Antibody variants against the sulfurtransferase TusA

The target was TusA, a small bacterial protein that passes sulfur between partner enzymes. Its binding site combined a cysteine-bearing loop with neighboring helices, where exposed hydrophobic side chains lay among lysines and other polar residues.

Target sequence: MSENIHTLDARGLNCPLPILKTKKAIAALAAGDILEVTSTDPGSVKDLDSFCSQTGHEMVSSEQLENGFFFRIRKV

The binder was an antibody Fv, starting from these heavy and light chains: VH: QVQLVQSGAEVKKPGASVKVSCKASGYTFTSYLMHWVRQAPGQGLEWMGYIETDDGDTKYNEKFRGKATMTSDTSASTAYMELSSLRSDDTAVYYCARNSDSKSGLGYWGQGTTVTVSS VL: DIVMTQSPSTLSASVGDRVTITCKASQDVQDLLAWYQQKPGKAPKLLISDASTLQSGVPSRFSGSGSGTEFTLTISSLQPDDFATYFCQQSLWGVLTFGQGTKLEIK

A model of the two together, with the target as the first chain:
């Protein structure tokens, strides 16, 4: 069974926009789907971690890239 | 050098409408929310809502849904707030404000626009 | 809706006093709490972001503490310029709520 992977480009957006966009995008997904988020605001790291802790969605990975940040979040 | 410059004071009669502008400079307009905050004479601060300046999505404080309409013009780096069906208790100072570069707080405020509604 | 309750509503103090203002949130707002100073006829000025981060240009006699539901703003030695109204504000998920304000008056 392939997992459905969706992407959100939040680069250039400052807090709280990345979290607001993530919240909207993940609401449209089915349970088990993956949302891949790209951002440039360092505040998004803590914000998305807190979002997952409070909602129960799984932070599959959280990476710092050369030009920003990349997150993989599974909808639970 | 971030600046938010609001349109000038307005005196209106009950039943009229008013549109307040907020021109942003010194930063990338579409990278930040724009908030609107009101303060009635002698009263505290009330959050009215925000606009997501990149796509025009809005979130309103329910108290102001149907009273306030927030829009933006990305080509002009300008946010707008229109108040409809004005009443005397709409008399207030209206601020636009942008988030600071830290995670919370409104670090940059317009000078305020006084709207006076009187017969 | 998240309700922010400040206490006291009015505080009388003398120059040199240590002053504490409190703010309680009706639910957990993490550290997403800001403090503002406002003088008559002026826009609010951000003092503290993220519960405890002092903003550039704000005197070090101002400090903030707390997390979750209870927060404090402290002025360690009150100066004449500090007589103003103070507001707390939560920003969980980009939705803002202000406290009702605390007027700090000269005794």
């Amino acid at each position: 069974m392939s997992e459905n992977i969706h992407t959100l480009d939040a680069r250039g957006l400052n807090c709280p926009l990345p979290i607001l966009k993530t919240k909207k995008a993940i609401a449209a997904l089915a349970a088990g789907d993956i949302l891949e988020v790209t951002s440039t605001d360092p505040g998004s790291v803590k914000d998305l971690d807190s979002f997952c802790s409070q909602t129960g969605h799984e932070m599959v990975s959280s990476e710092q890239l050369e030009n920003g940040f990349f997150f993989r979040i599974r909808k639970v | 050098q971030v600046q938010l410059v609001q349109s000038g004071a307005e005196v209106k009669k009950p039943g009229a409408s008013v549109k307040v502008s907020c021109k942003a400079s010194g930063y990338t307009f579409t990278s930040y929310l724009m908030h609107w905050v009101r303060q009635a004479p002698g009263q505290g601060l009330e959050w009215m809502g925000y606009i997501e300046t990149d796509d025009g999505d809005t979130k309103y404080n329910e108290k102001f849904r149907g009273k306030a309409t927030m829009t933006s013009d990305t080509s002009a780096s300008t946010a707008y707030m229109e108040l409809s069906s004005l009443r005397s208790d709409d008399t207030a100072v209206y601020y636009c404000a942008r988030n600071s570069d830290s995670k919370s707080g409104l670090g940059y405020w317009g000078q305020g626009t006084t709207v006076t509604v009187s017969s | 809706d998240i309700v922010m309750t400040q206490s006291p509503s009015t505080l009388s103090a003398s120059v040199g006093d240590r002053v504490t203002i409190t703010c309680k949130a009706s639910q957990d707002v993490q550290d997403l709490l800001a403090w503002y100073q406002q003088k008559p006829g002026k826009a609010p000025k951000l003092l503290i972001s993220d519960a405890s981060t002092l903003q550039s240009g704000v005197p070090s006699r101002f400090s903030g503490s707390g997390s979750g539901t209870e927060f404090t703003l402290t002025i360690s030695s009150l100066q004449p310029d500090d007589f103003a109204t103070y507001f707390c504000q939560q920003s969980l998920w980009g939705v803002l709520t202000f406290g009702q304000g605390t007027k700090l008056e000269i005794k």

All structures and outcomes here were predicted by a structural model and, though plausible, were not verified by experiment. Residues are numbered sequentially along each chain, not by an antibody scheme.

In the starting design, heavy S31 hydrogen-bonded to the backbone of target G12 and N14, while the acidic heavy E52, D54, D55 and D57 faced target K21 and K24. Each candidate was made from the incumbent, the best design up to that point, and compared with it.

The first candidate carried heavy L33Y in CDR-H1, and its predicted binding was weaker. Leucine had rested against target P16, L17 and L20, whereas tyrosine kept only the leucines. Contacts shifted elsewhere too: some appeared, but heavy Y50 left target L20 and light D31 lost its salt bridge to target K46. The larger ring probably fitted this hydrophobic patch poorly.

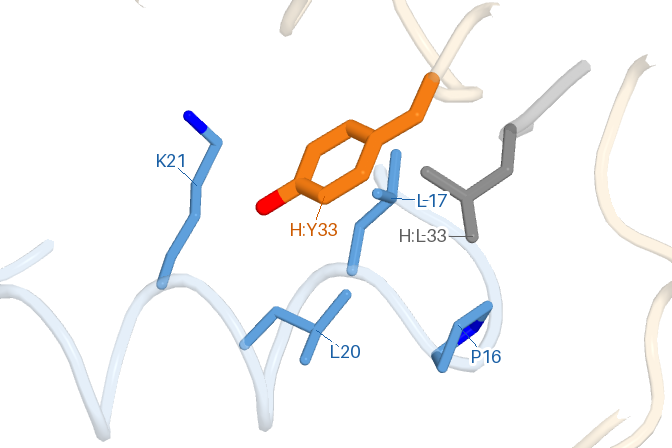
Heavy L33Y, with the old side chain in gray, the new one in orange, and target P16, L17, L20 and K21 in blue. These views use one predicted model apiece and draw its polar contacts as dashes; only those that persist from model to model count as bonds in the text.

Heavy Y50M, in CDR-H2, was predicted to bind worse. Both side chains lay against target L20, so the contacts alone did not explain the difference. A rigid ring may have offered the leucine a better surface than flexible methionine did.

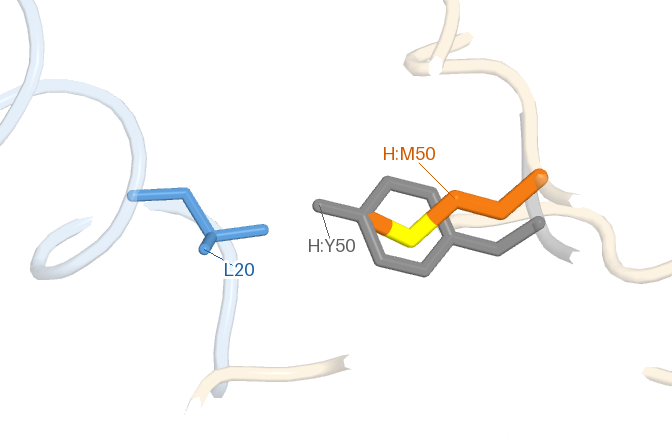
Heavy Y50M beside target L20.

Light W93P, in CDR-L3, left predicted binding about the same. Tryptophan had covered target I19, F51 and Q54, while proline reached only I19. The smaller footprint had little apparent cost in this background, and the starting design remained the incumbent.

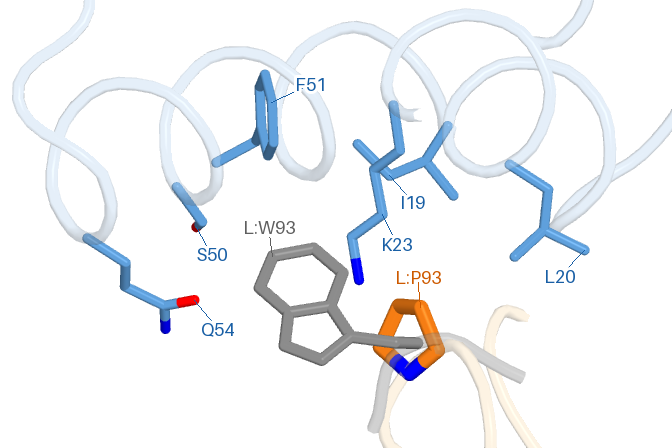
Light W93P with target I19, F51, Q54 and their neighbors.

With light D31K in CDR-L1, predicted binding was essentially unchanged. Reversing the charge removed the salt bridge to target K46, and the lysine found no lasting partner. That bridge seemed to contribute little, as is common for ion pairs exposed to water. Aspartate stayed.

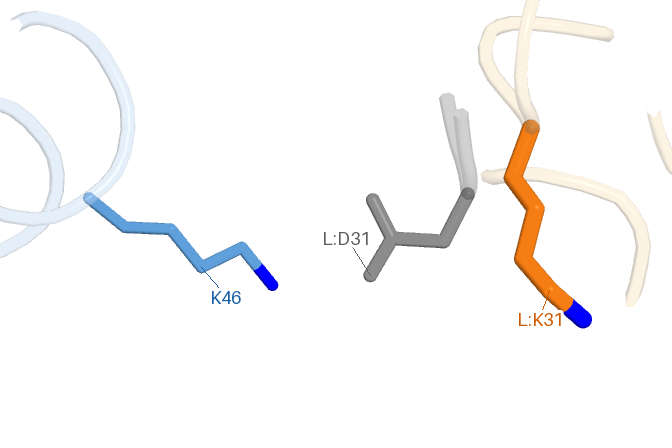
Light D31K and target K46.

The candidate with light L96A in CDR-L3 was predicted to bind better and became the incumbent. Neither leucine nor alanine made steady contact with the target, so the contacts offered no explanation. An indirect effect on how the loop settled was one possibility.

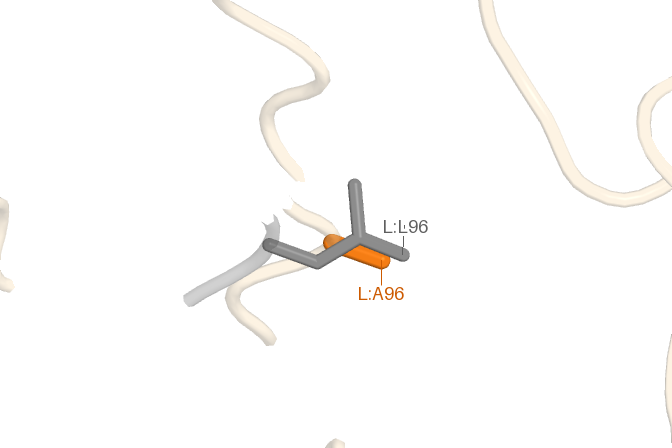
Light L96A, with no target residue near enough to be drawn.

Heavy D101E, in CDR-H3, made no appreciable difference to predicted binding and was not kept. Aspartate had only grazed target N14, and the longer glutamate made no consistent contact, suggesting that little depended on either.

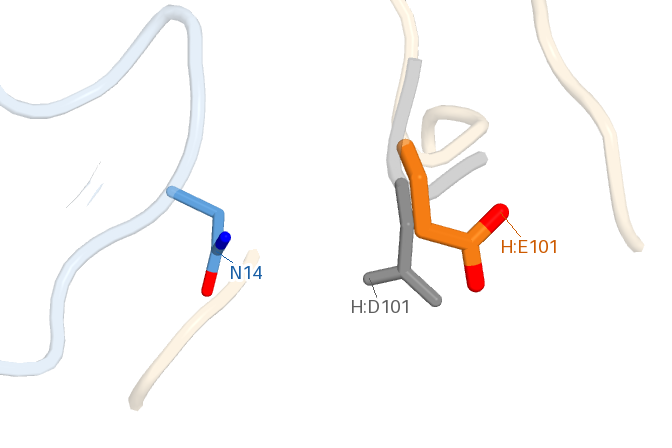
Heavy D101E near target N14.

Next door, heavy S102T was predicted to bind about as well as the incumbent. Serine and threonine both just brushed target C15, so the added methyl group apparently found nothing useful to do. Serine was retained.

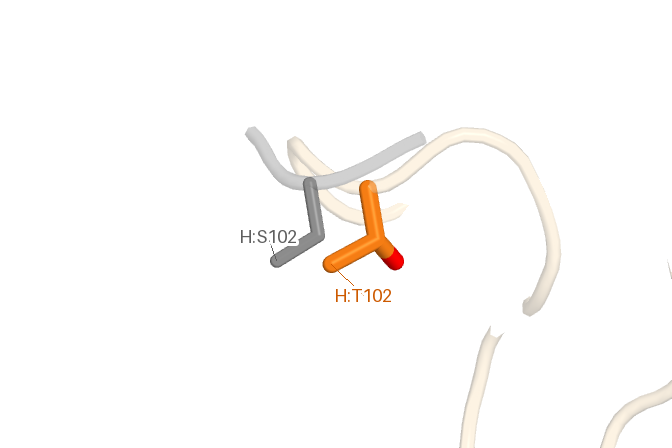
Heavy S102T, with no target residue within drawing range.

For heavy E52W in CDR-H2, predicted binding was far weaker. Glutamate had leaned on target L17 while forming salt bridges with K21 and K24. The tryptophan variant could not be placed reliably, leaving its contacts unknown. Putting a bulky, neutral ring beside the lysines plausibly spoiled both charge pairing and fit.

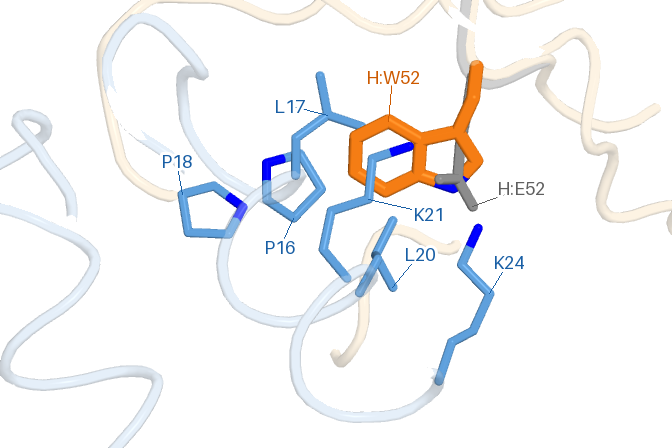
Heavy E52W laid onto the incumbent's pose, with target residues including L17, K21 and K24.

Heavy Y32F, in CDR-H1, gave stronger predicted binding and joined light L96A in the incumbent. The ring lay against target N14 with or without its hydroxyl. The contact changes were elsewhere: heavy S102 gained a hydrogen bond to target D41, light Q30 gained one to target S50, and heavy K103 no longer sat near the similarly charged target K46. The benefit may have come from a small resettling of the whole interface.

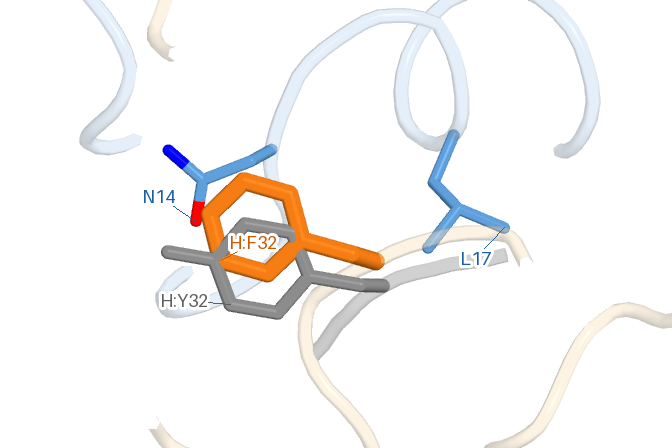
Heavy Y32F with target N14 and L17.

Light W93V was predicted to bind worse. In this incumbent, tryptophan contacted target I19, K23 and F51, whereas the short, branched valine scarcely reached target L20. Heavy S102 also lost its bond to target D41, and heavy K103 returned to the vicinity of target K46. Being hydrophobic was apparently not enough without reach.

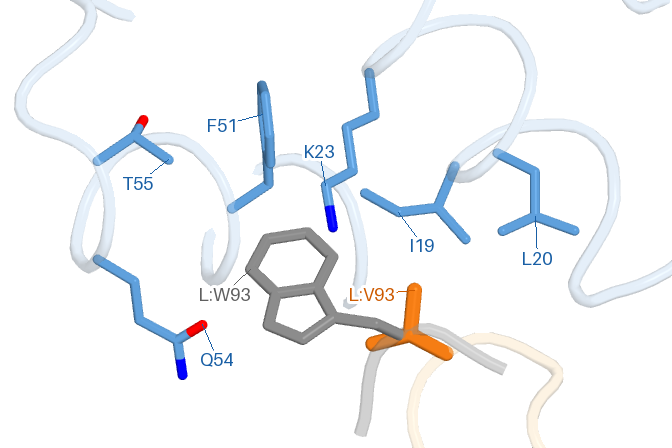
Light W93V among target residues including I19, L20, K23 and F51.

Heavy L33F made predicted binding much weaker. Leucine had fitted against target P16, L17 and L20, but no trustworthy arrangement emerged for the phenylalanine variant. Together with the tyrosine result, this suggested that the patch suited a compact aliphatic side chain better than an aromatic ring.

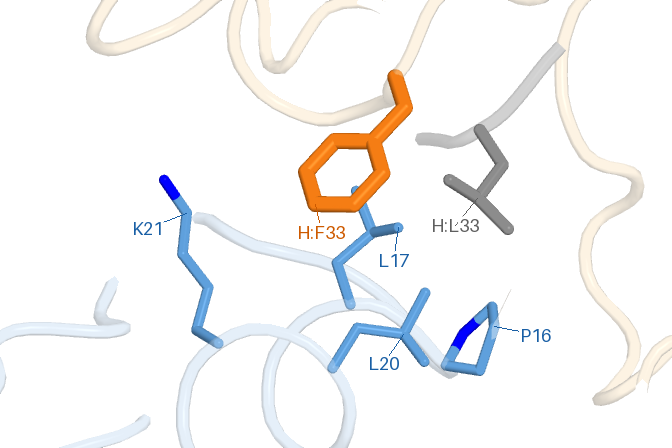
Heavy L33F with target P16, L17, L20 and K21.

The replacement heavy N99S, in CDR-H3, weakened predicted binding. Asparagine had lightly touched target C15 and P16, and serine brushed only C15. The hydrogen bonds from heavy S102 to target D41 and from light Q30 to target S50 disappeared, hinting that asparagine helped position other residues.

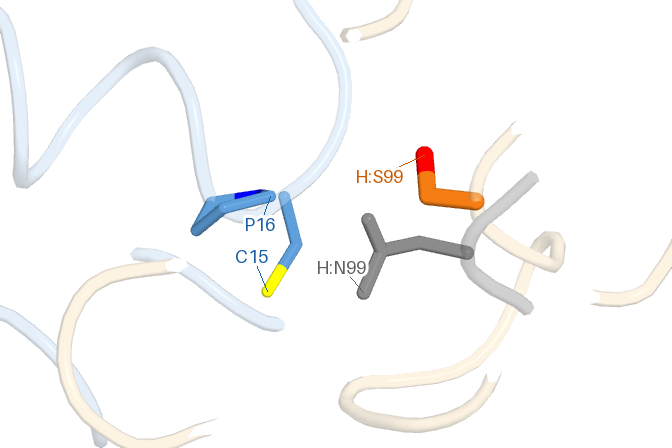
Heavy N99S beside target C15 and P16.

Light W93P, now made in the background containing light L96A and heavy Y32F, was predicted to bind worse. Proline kept contact with target I19 and made a backbone hydrogen bond to K23, but gave up tryptophan's packing against target K23 and F51. The same replacement had been neutral earlier, so the value of that packing seemed to depend on the rest of the design.

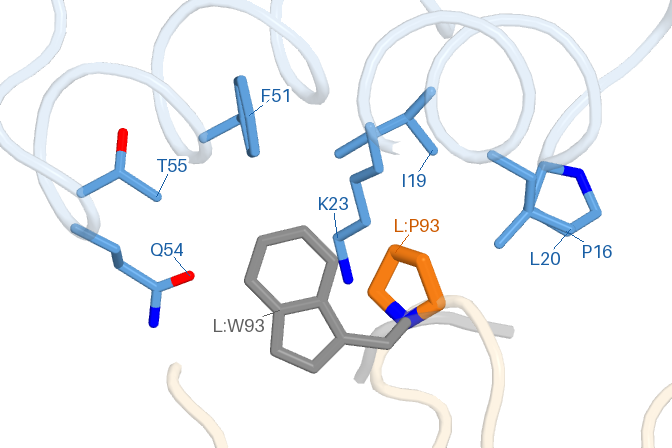
Light W93P with target I19, K23, F51 and surrounding residues.

With heavy N99Y, predicted binding was weaker. Tyrosine pressed against target P16 more fully than asparagine had, yet the same hydrogen bonds vanished as with serine. Since both a smaller and a larger side chain disturbed them, asparagine probably suited the local geometry, and it stayed.

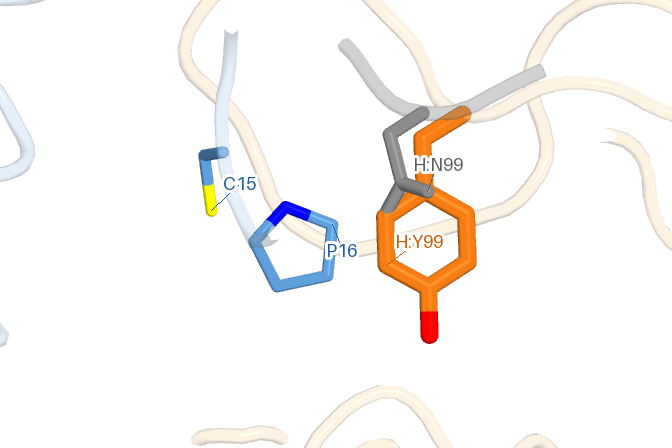
Heavy N99Y next to target C15 and P16.

Heavy K103R, in CDR-H3, was predicted to bind better and was carried forward. Lysine had no stable target contact in the incumbent, whereas arginine lay along target G43 and K46 and formed a salt bridge with D47. Heavy D55 also gained a bridge to target K24. Arginine's broad, flat guanidinium group can both pack and pair with a carboxylate, which likely outweighed its closeness to the positive target K46 and the loss of heavy S102's bond to target D41.

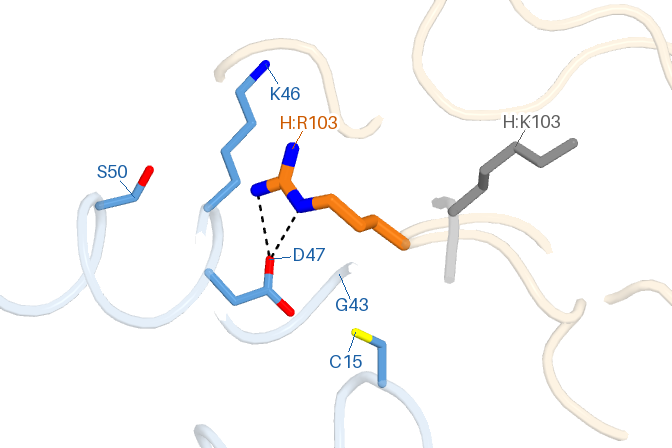
Heavy K103R with target C15, G43, K46, D47 and S50.

Light W93D left predicted binding roughly level, and the incumbent stood. Aspartate exchanged tryptophan's contacts with target I19 and F51 for a salt bridge to K23, while heavy D55 lost its bridge to target K24. The new charge pair may have compensated for the missing hydrophobic contact.

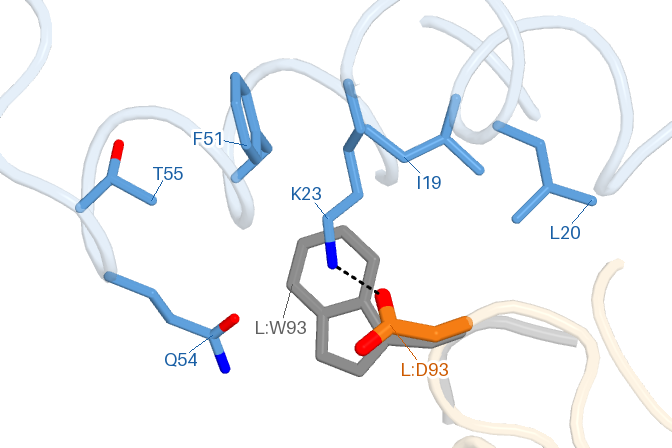
Light W93D with target residues including I19, K23 and F51.

The best design overall carried heavy Y32F/K103R and light L96A. It was predicted to bind far better than the starting design, and its interface was modelled with confidence.

Final sequences: VH: QVQLVQSGAEVKKPGASVKVSCKASGYTFTSFLMHWVRQAPGQGLEWMGYIETDDGDTKYNEKFRGKATMTSDTSASTAYMELSSLRSDDTAVYYCARNSDSRSGLGYWGQGTTVTVSS VL: DIVMTQSPSTLSASVGDRVTITCKASQDVQDLLAWYQQKPGKAPKLLISDASTLQSGVPSRFSGSGSGTEFTLTISSLQPDDFATYFCQQSLWGVATFGQGTKLEIK

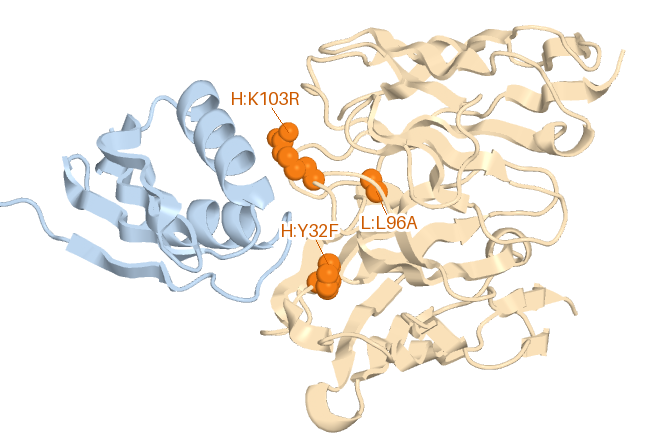
The whole final complex, with the target in pale blue, the binder in pale orange, and side chains that differ from the start as orange spheres.

Against TusA, the predictions favored an interface carried mainly by the heavy chain. Heavy L33 and Y50 covered the hydrophobic patch of target P16, L17 and L20, while heavy E52 and the nearby aspartates paired with target K21 and K24. Heavy S31 and a phenylalanine at heavy 32 met the loop around target N14, and arginine at heavy 103 reached target D47. Asparagine at heavy 99 and alanine at light 96 were preferred despite little or no direct contact. Light 93 accepted either tryptophan against target I19 and F51 or aspartate paired with target K23, and light 31 and heavy 101 and 102 tolerated the replacements tried. The predictions argued most strongly against phenylalanine at heavy 33 and tryptophan at heavy 52, and also against tyrosine at heavy 33, methionine at heavy 50, serine or tyrosine at heavy 99 and, in the later background, valine or proline at light 93.